# Substitutions in a minibinder for a glutaredoxin domain-containing protein

The target is a glutaredoxin domain-containing protein from Candidatus Methanosuratincola, and the sequence used here may be a single domain of it.

Target sequence: MKIEFFTSETCANCKMLKKHLRAVLGEIGEDYDKVVLEKSIENSEVLAELLMLNIDSVPIIRIGEDIFGWEKLKDRASLKKILMDHKNDFR

The starting design is an 86-residue minibinder: SMSVVKALAALLDGKMSEEEEEEVLRKFVEKHGKKVKKFLKILKNLGILSDEEYEELEKAFDDNMDDPDKFVALFIKVLKKKKAKQ

Predicted structure:
Amino acid sequence: MKIEFFTSETCANCKMLKKHLRAVLGEIGEDYDKVVLEKSIENSEVLAELLMLNIDSVPIIRIGEDIFGWEKLKDRASLKKILMDHKNDFR
Amino acid sequence: SMSVVKALAALLDGKMSEEEEEEVLRKFVEKHGKKVKKFLKILKNLGILSDEEYEELEKAFDDNMDDPDKFVALFIKVLKKKKAKQ
Repeated sequence: MKIEFFTSETCANCKMLKKHLRAVLGEIGEDYDKVVLEKSIENSEVLAELLMLNIDSVPIIRIGEDIFGWEKLKDRASLKKILMDHKNDFR
Repeated sequence: SMSVVKALAALLDGKMSEEEEEEVLRKFVEKHGKKVKKFLKILKNLGILSDEEYEELEKAFDDNMDDPDKFVALFIKVLKKKKAKQ
């Protein structure tokens, strides 16, 4: 299972999260390019998925059934805890 | 579920014929009218629609609840405009 990263090309918070996500994954021994599936809303299938989920903002991380928004993702310690807690789910 | 997501994605891409787009969107409006306004708001909040486009589409939806043809035509026009700028 992969970490689904819902993002946009024009979103500043998304660019910041991408950098932090890559760095924190490296700290816990994971390769961003292997465990993250980027899902850009410029892709219509991704946008349709967000519409059906009633999600109206990016960035979003989904791991299994858990969905995390910017409020939990903006803090690096919170991001690291989320990733450590789910490490067995996204290998 | 998944067939609905794929149909919605095809509509958003503008990869259907104009007749197919009109039929799909008309059926969606007739069956899921309350979801239509919610989707318009989400598209605005995600930055896909400008504030002006959202207001125009919301008004067109409200003004044409008994016959959605004007709303459907406007929505398709807006989506094609967005696609052409890619």

The site on the target combines a largely hydrophobic helical surface (S44, E45, L47, A48, L50, L51 and M52) with loop residues I41 and N54 through V58. The binder faces it with helices 1 and 3.

All structures and rankings here are computed predictions, not laboratory measurements. Each mutant is made from and compared with the template, the best design so far. Residues belong to the binder unless identified as the target's.

## N45->D

With N45->D in helix 3, the mutant ranks far worse than the template. N45 lies against target D56 and forms a hydrogen bond with it, whereas the mutant has no reliably predicted binding position. Aspartate lacks the amide's donor group and would bring two negative charges together, a likely cause.

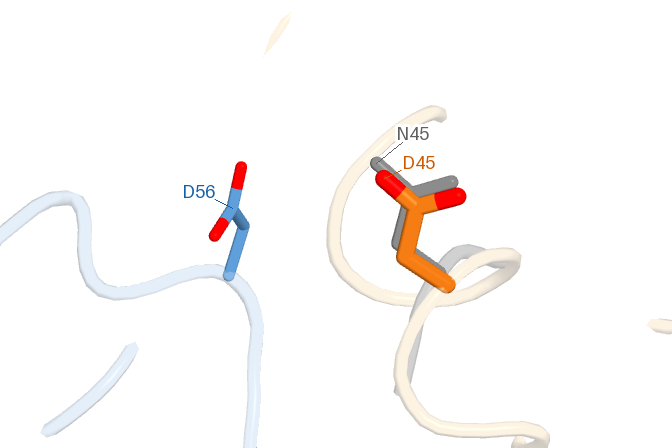
N45->D beside target D56, with the old side chain in gray, the new one in orange and the target residue in blue. Each close-up shows one of several predicted models, with close polar atoms joined by dashes; the description keeps to bonds found in a majority of the models.

## V5->T

The helix 1 substitution V5->T ranks better and becomes the template. Threonine has much the same shape as valine, with a hydroxyl replacing one methyl, and it keeps the contacts with target A48 and M52. Elsewhere, A9 and D13 lose touch with target S44. These changes do not explain the gain.

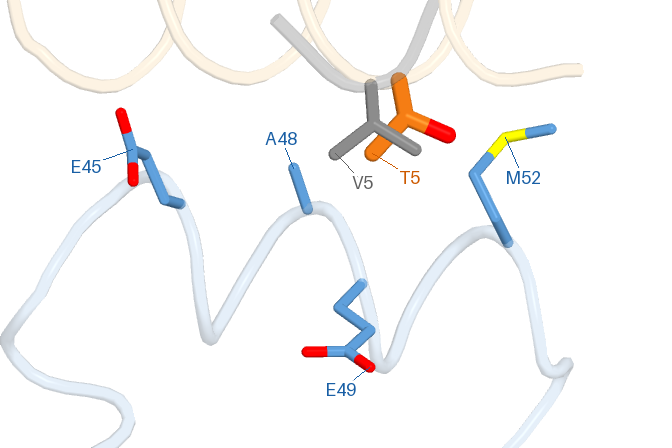
V5->T with target E45, A48, E49 and M52.

## L46->F

L46->F, in helix 3, ranks worse. Leucine rests against target D56 and S57, and the larger ring also reaches target I41, L47, L50 and V58. Contacts with target S44 return, but L12 loses target A48, L43 loses target L47, and N45 no longer packs against target D56. The ring may gain its reach at the expense of its neighbors' fit.

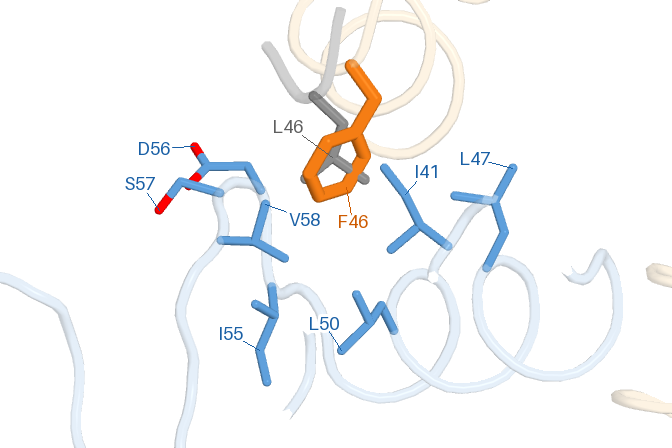
L46->F among target I41, L47, L50 and I55 through V58.

## K6->R

Making K6->R in helix 1 leaves the ranking about the same, and the template keeps lysine. Neither side chain contacts the target consistently, although L8 loses target L51 in the mutant. Preserving a positive charge outside the interface probably changes little.

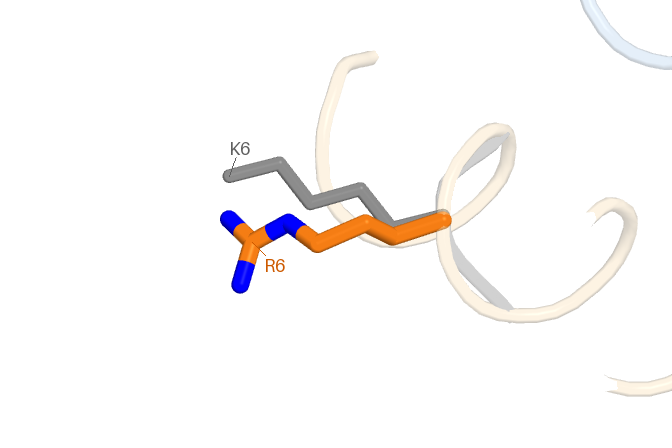
K6->R, with no target residue near enough to draw.

## I42->V

The mutant carrying I42->V in helix 3 ranks far worse. Isoleucine spans target L51, N54 and D56, while valine, one carbon smaller, reaches only target L51 and D56. The full side chain seems necessary to fill the space where the target's helix meets its loop.

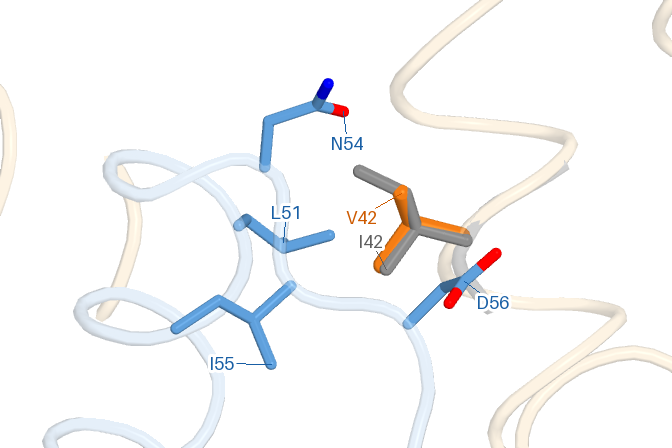
I42->V with target L51, N54, I55 and D56.

## L8->M

In helix 1, L8->M ranks far worse. Leucine sits against target A48 and L51, which methionine only grazes. Both are hydrophobic, so the loss probably reflects shape: a flexible, unbranched chain covers this surface less snugly.

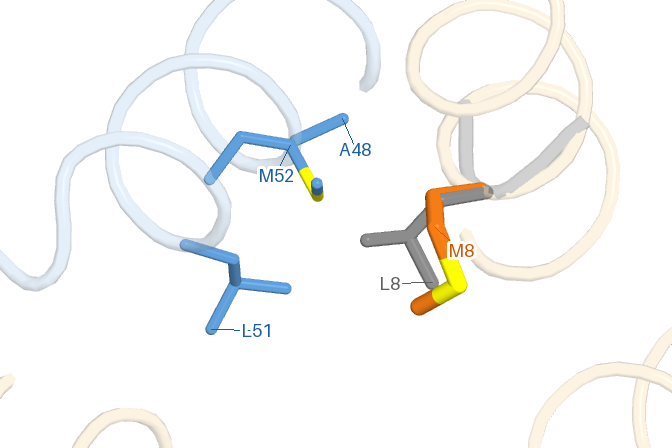
L8->M facing target A48, L51 and M52.

## E21->D

E21->D, in helix 2, ranks better and joins V5->T in the template. Neither acidic side chain makes a lasting contact with the target. Elsewhere, D13 regains its hydrogen bond and packing with target S44, while packing is lost between L8 and target L51 and between N45 and target D56. The benefit appears indirect, and the contacts do not show how the shorter side chain produces it.

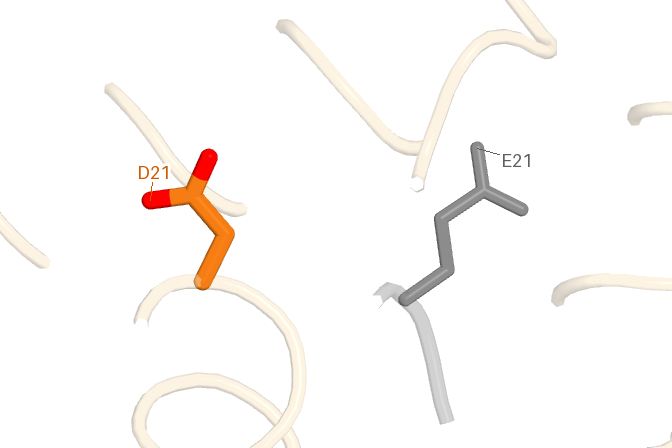
E21->D, with the old binder overlaid on the new pose and no target residue close enough to show.

## L12->K

Introducing L12->K into helix 1 gives a mutant that ranks far worse. Leucine covers target L47 and A48. Lysine instead touches target E42 and forms a hydrogen bond to the backbone of target I41. Other helix 1 contacts rearrange, and the backbone hydrogen bond between D13 and target S44 disappears. The new polar contact apparently cannot replace the hydrophobic fit.

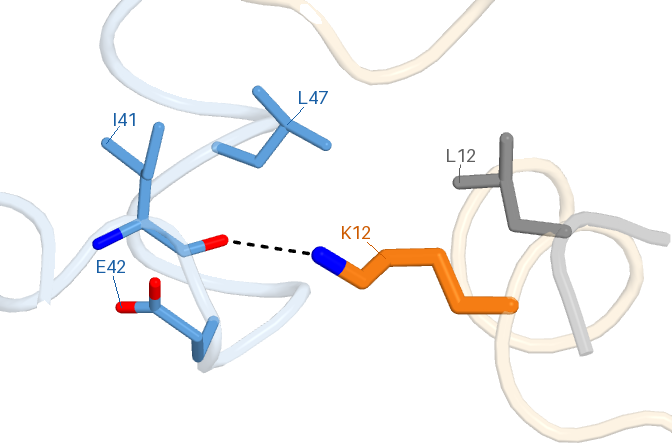
L12->K near target I41, E42 and L47, with the old binder overlaid on the new pose.

## H32->R

The loop substitution H32->R ranks far worse. Histidine has no persistent target contact, and arginine merely brushes target M52 and N54. F28 replaces F39 against target M52, and A9 gains target S44 as D13 loses its packing and backbone hydrogen bond there. The longer, charged side chain may unsettle the interface while adding little of its own.

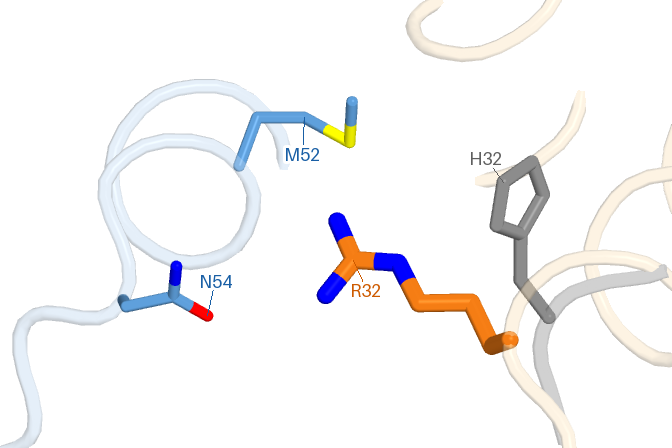
H32->R near target M52 and N54.

## K38->E

After K38->E in helix 3, the ranking is essentially unchanged, and the template stays. Lysine lies against target N54, which glutamate scarcely reaches. Tolerance of a charge reversal suggests that neither this contact nor the positive charge contributes much.

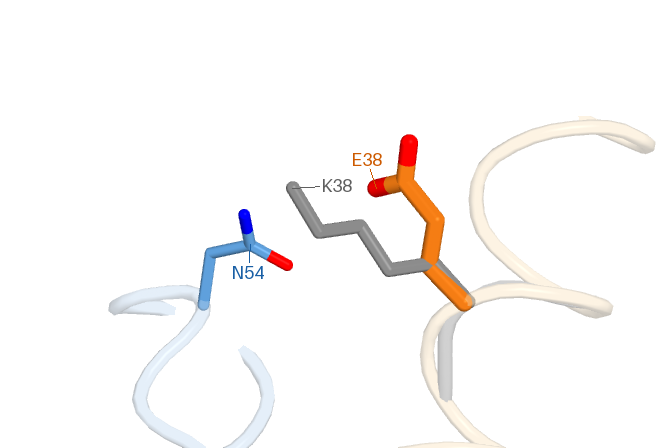
K38->E beside target N54.

## L12->Y

L12->Y in helix 1 ranks far worse. Tyrosine keeps target L47 but trades target A48 for target S44. L8 and F39 both lose target M52, and the backbone hydrogen bond between D13 and target S44 is lost. Together with the lysine mutant, this suggests that position 12 needs a compact, nonpolar side chain covering both target L47 and A48.

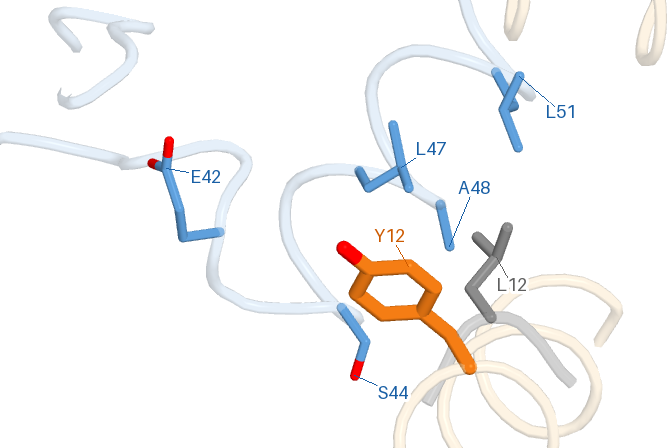
L12->Y with target E42, S44, L47, A48 and L51.

## D13->V

The D13->V mutant, altered in helix 1, ranks worse. Valine still touches target S44, but the hydrogen bonds made there by aspartate are gone. Contacts also shift along the helix, with M2 and T5 replacing V4 and L8 against target M52. Hydrogen bonding at position 13 may help align helix 1 in this template.

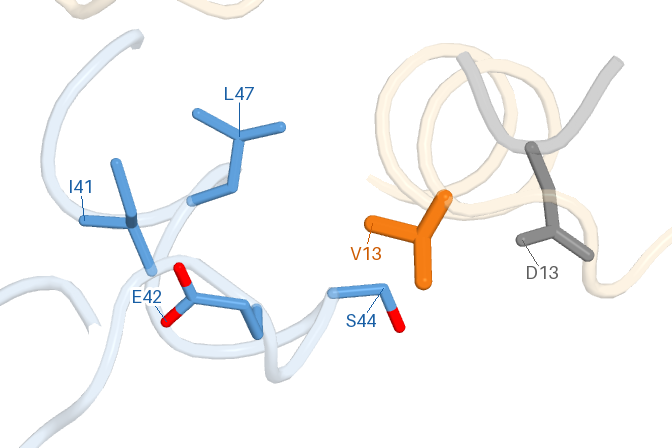
D13->V near target I41, E42, S44 and L47, with the old binder overlaid on the new pose.

## I48->W

At a loop position, I48->W ranks about level with the template and is not carried forward. Both side chains rest on target L47. Among other shifts, the backbone hydrogen bond with target S44 passes from D13 to A9. There seems to be room for a large ring here, but no advantage in it.

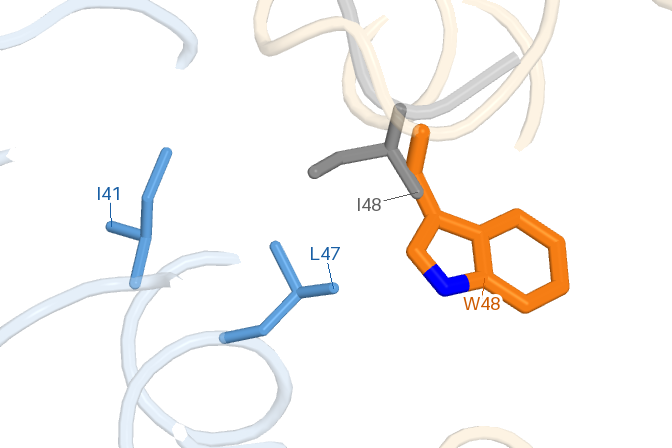
I48->W beside target I41 and L47.

## L46->V

With L46->V in helix 3, the design ranks far worse. Leucine contacts target D56 and S57, but the mutant's placement is too uncertain to assign contacts. Valine is shorter and less favorable in helices, and either property could matter. Since phenylalanine also ranks worse, leucine's intermediate size may suit this site.

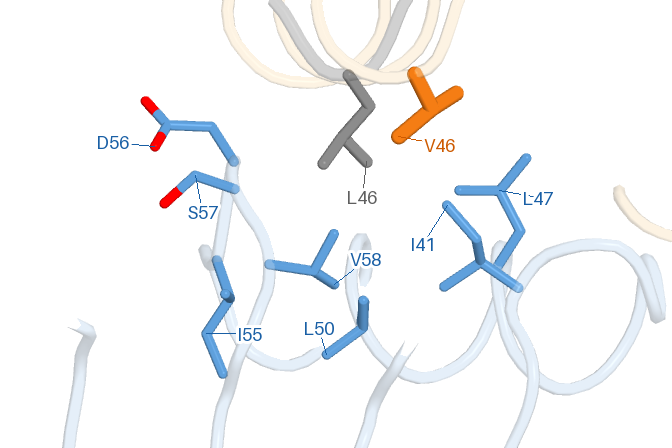
L46->V with target I41, L47, L50 and I55 through V58.

## F39->G

F39->G, in helix 3, ranks worse. The phenyl ring lies across target L51 and M52, whereas glycine retains only a faint contact with target L51. Removing the side chain probably uncovers hydrophobic surface and may also loosen the helix.

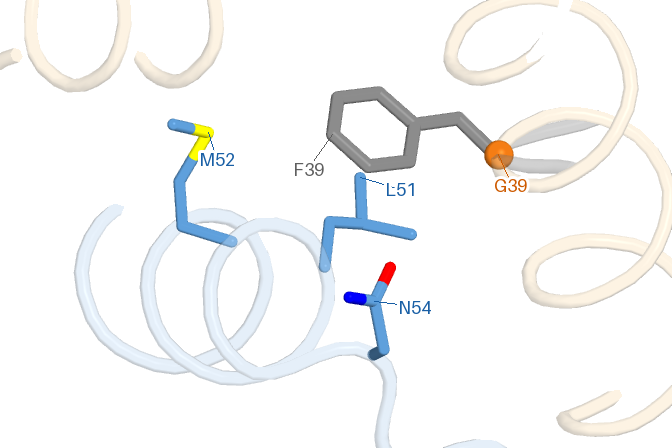
F39->G facing target L51, M52 and N54.

## F39->N

At the same position, F39->N ranks about the same as the template, which keeps phenylalanine. Asparagine holds target L51 but loses target M52. K35 gains hydrogen bonds to target N54 and the backbone of target L51, and A9 takes over the backbone hydrogen bond with target S44 from D13. An aromatic ring thus seems dispensable, perhaps because the remaining packing and new bonds compensate.

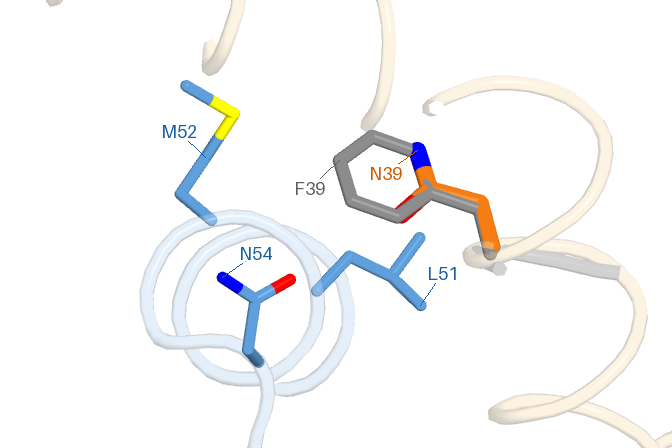
F39->N facing target L51, M52 and N54.

## The design with V5->T and E21->D

The best design overall carries V5->T and E21->D: SMSVTKALAALLDGKMSEEEDEEVLRKFVEKHGKKVKKFLKILKNLGILSDEEYEELEKAFDDNMDDPDKFVALFIKVLKKKKAKQ

It ranks far better than the starting design, and its interface is predicted with confidence. Neither new residue contacts the target steadily in the final complex, so their benefit is probably indirect.

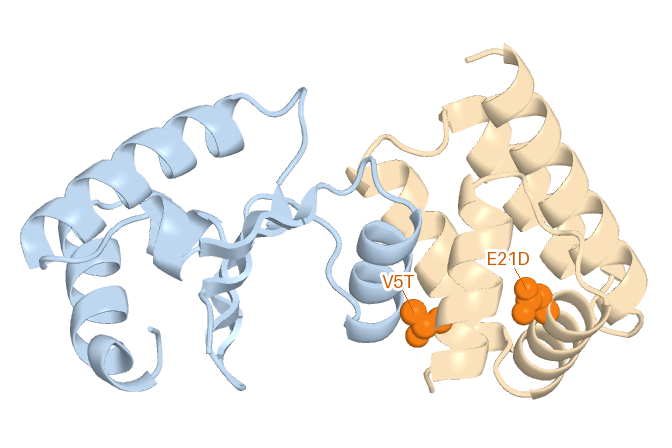
The final complex, with the target in pale blue, the binder in pale orange and side chains that differ from the start as orange spheres.

## What this target wants from a binder

The predictions favor closely fitted aliphatic side chains at the center of the interface. In helix 1, these are L12 on target L47 and A48, and L8, which ends up against target M52. In helix 3, they are I42 across target L51, N54 and D56, and L46 on target D56 and S57. L43 also covers target L47 and L51, but is untested. Position 39 appears to need a side chain that reaches target L51, and either phenylalanine or asparagine serves.

On the flanks, the predictions favor hydrogen-bonding partners: D13 for target S44 and the neutral amide of N45 for target D56. They also favor keeping T5 and D21, while positions 6, 38 and 48 tolerate the substitutions tried.

The changes to avoid, by these predictions, are a negative charge facing target D56, a charged or aromatic residue at 12, a nonpolar residue at 13, arginine at 32 and glycine at 39. Even conservative hydrophobic exchanges at 8, 42 and 46 rank far worse, which suggests that shape matters here as much as chemical class.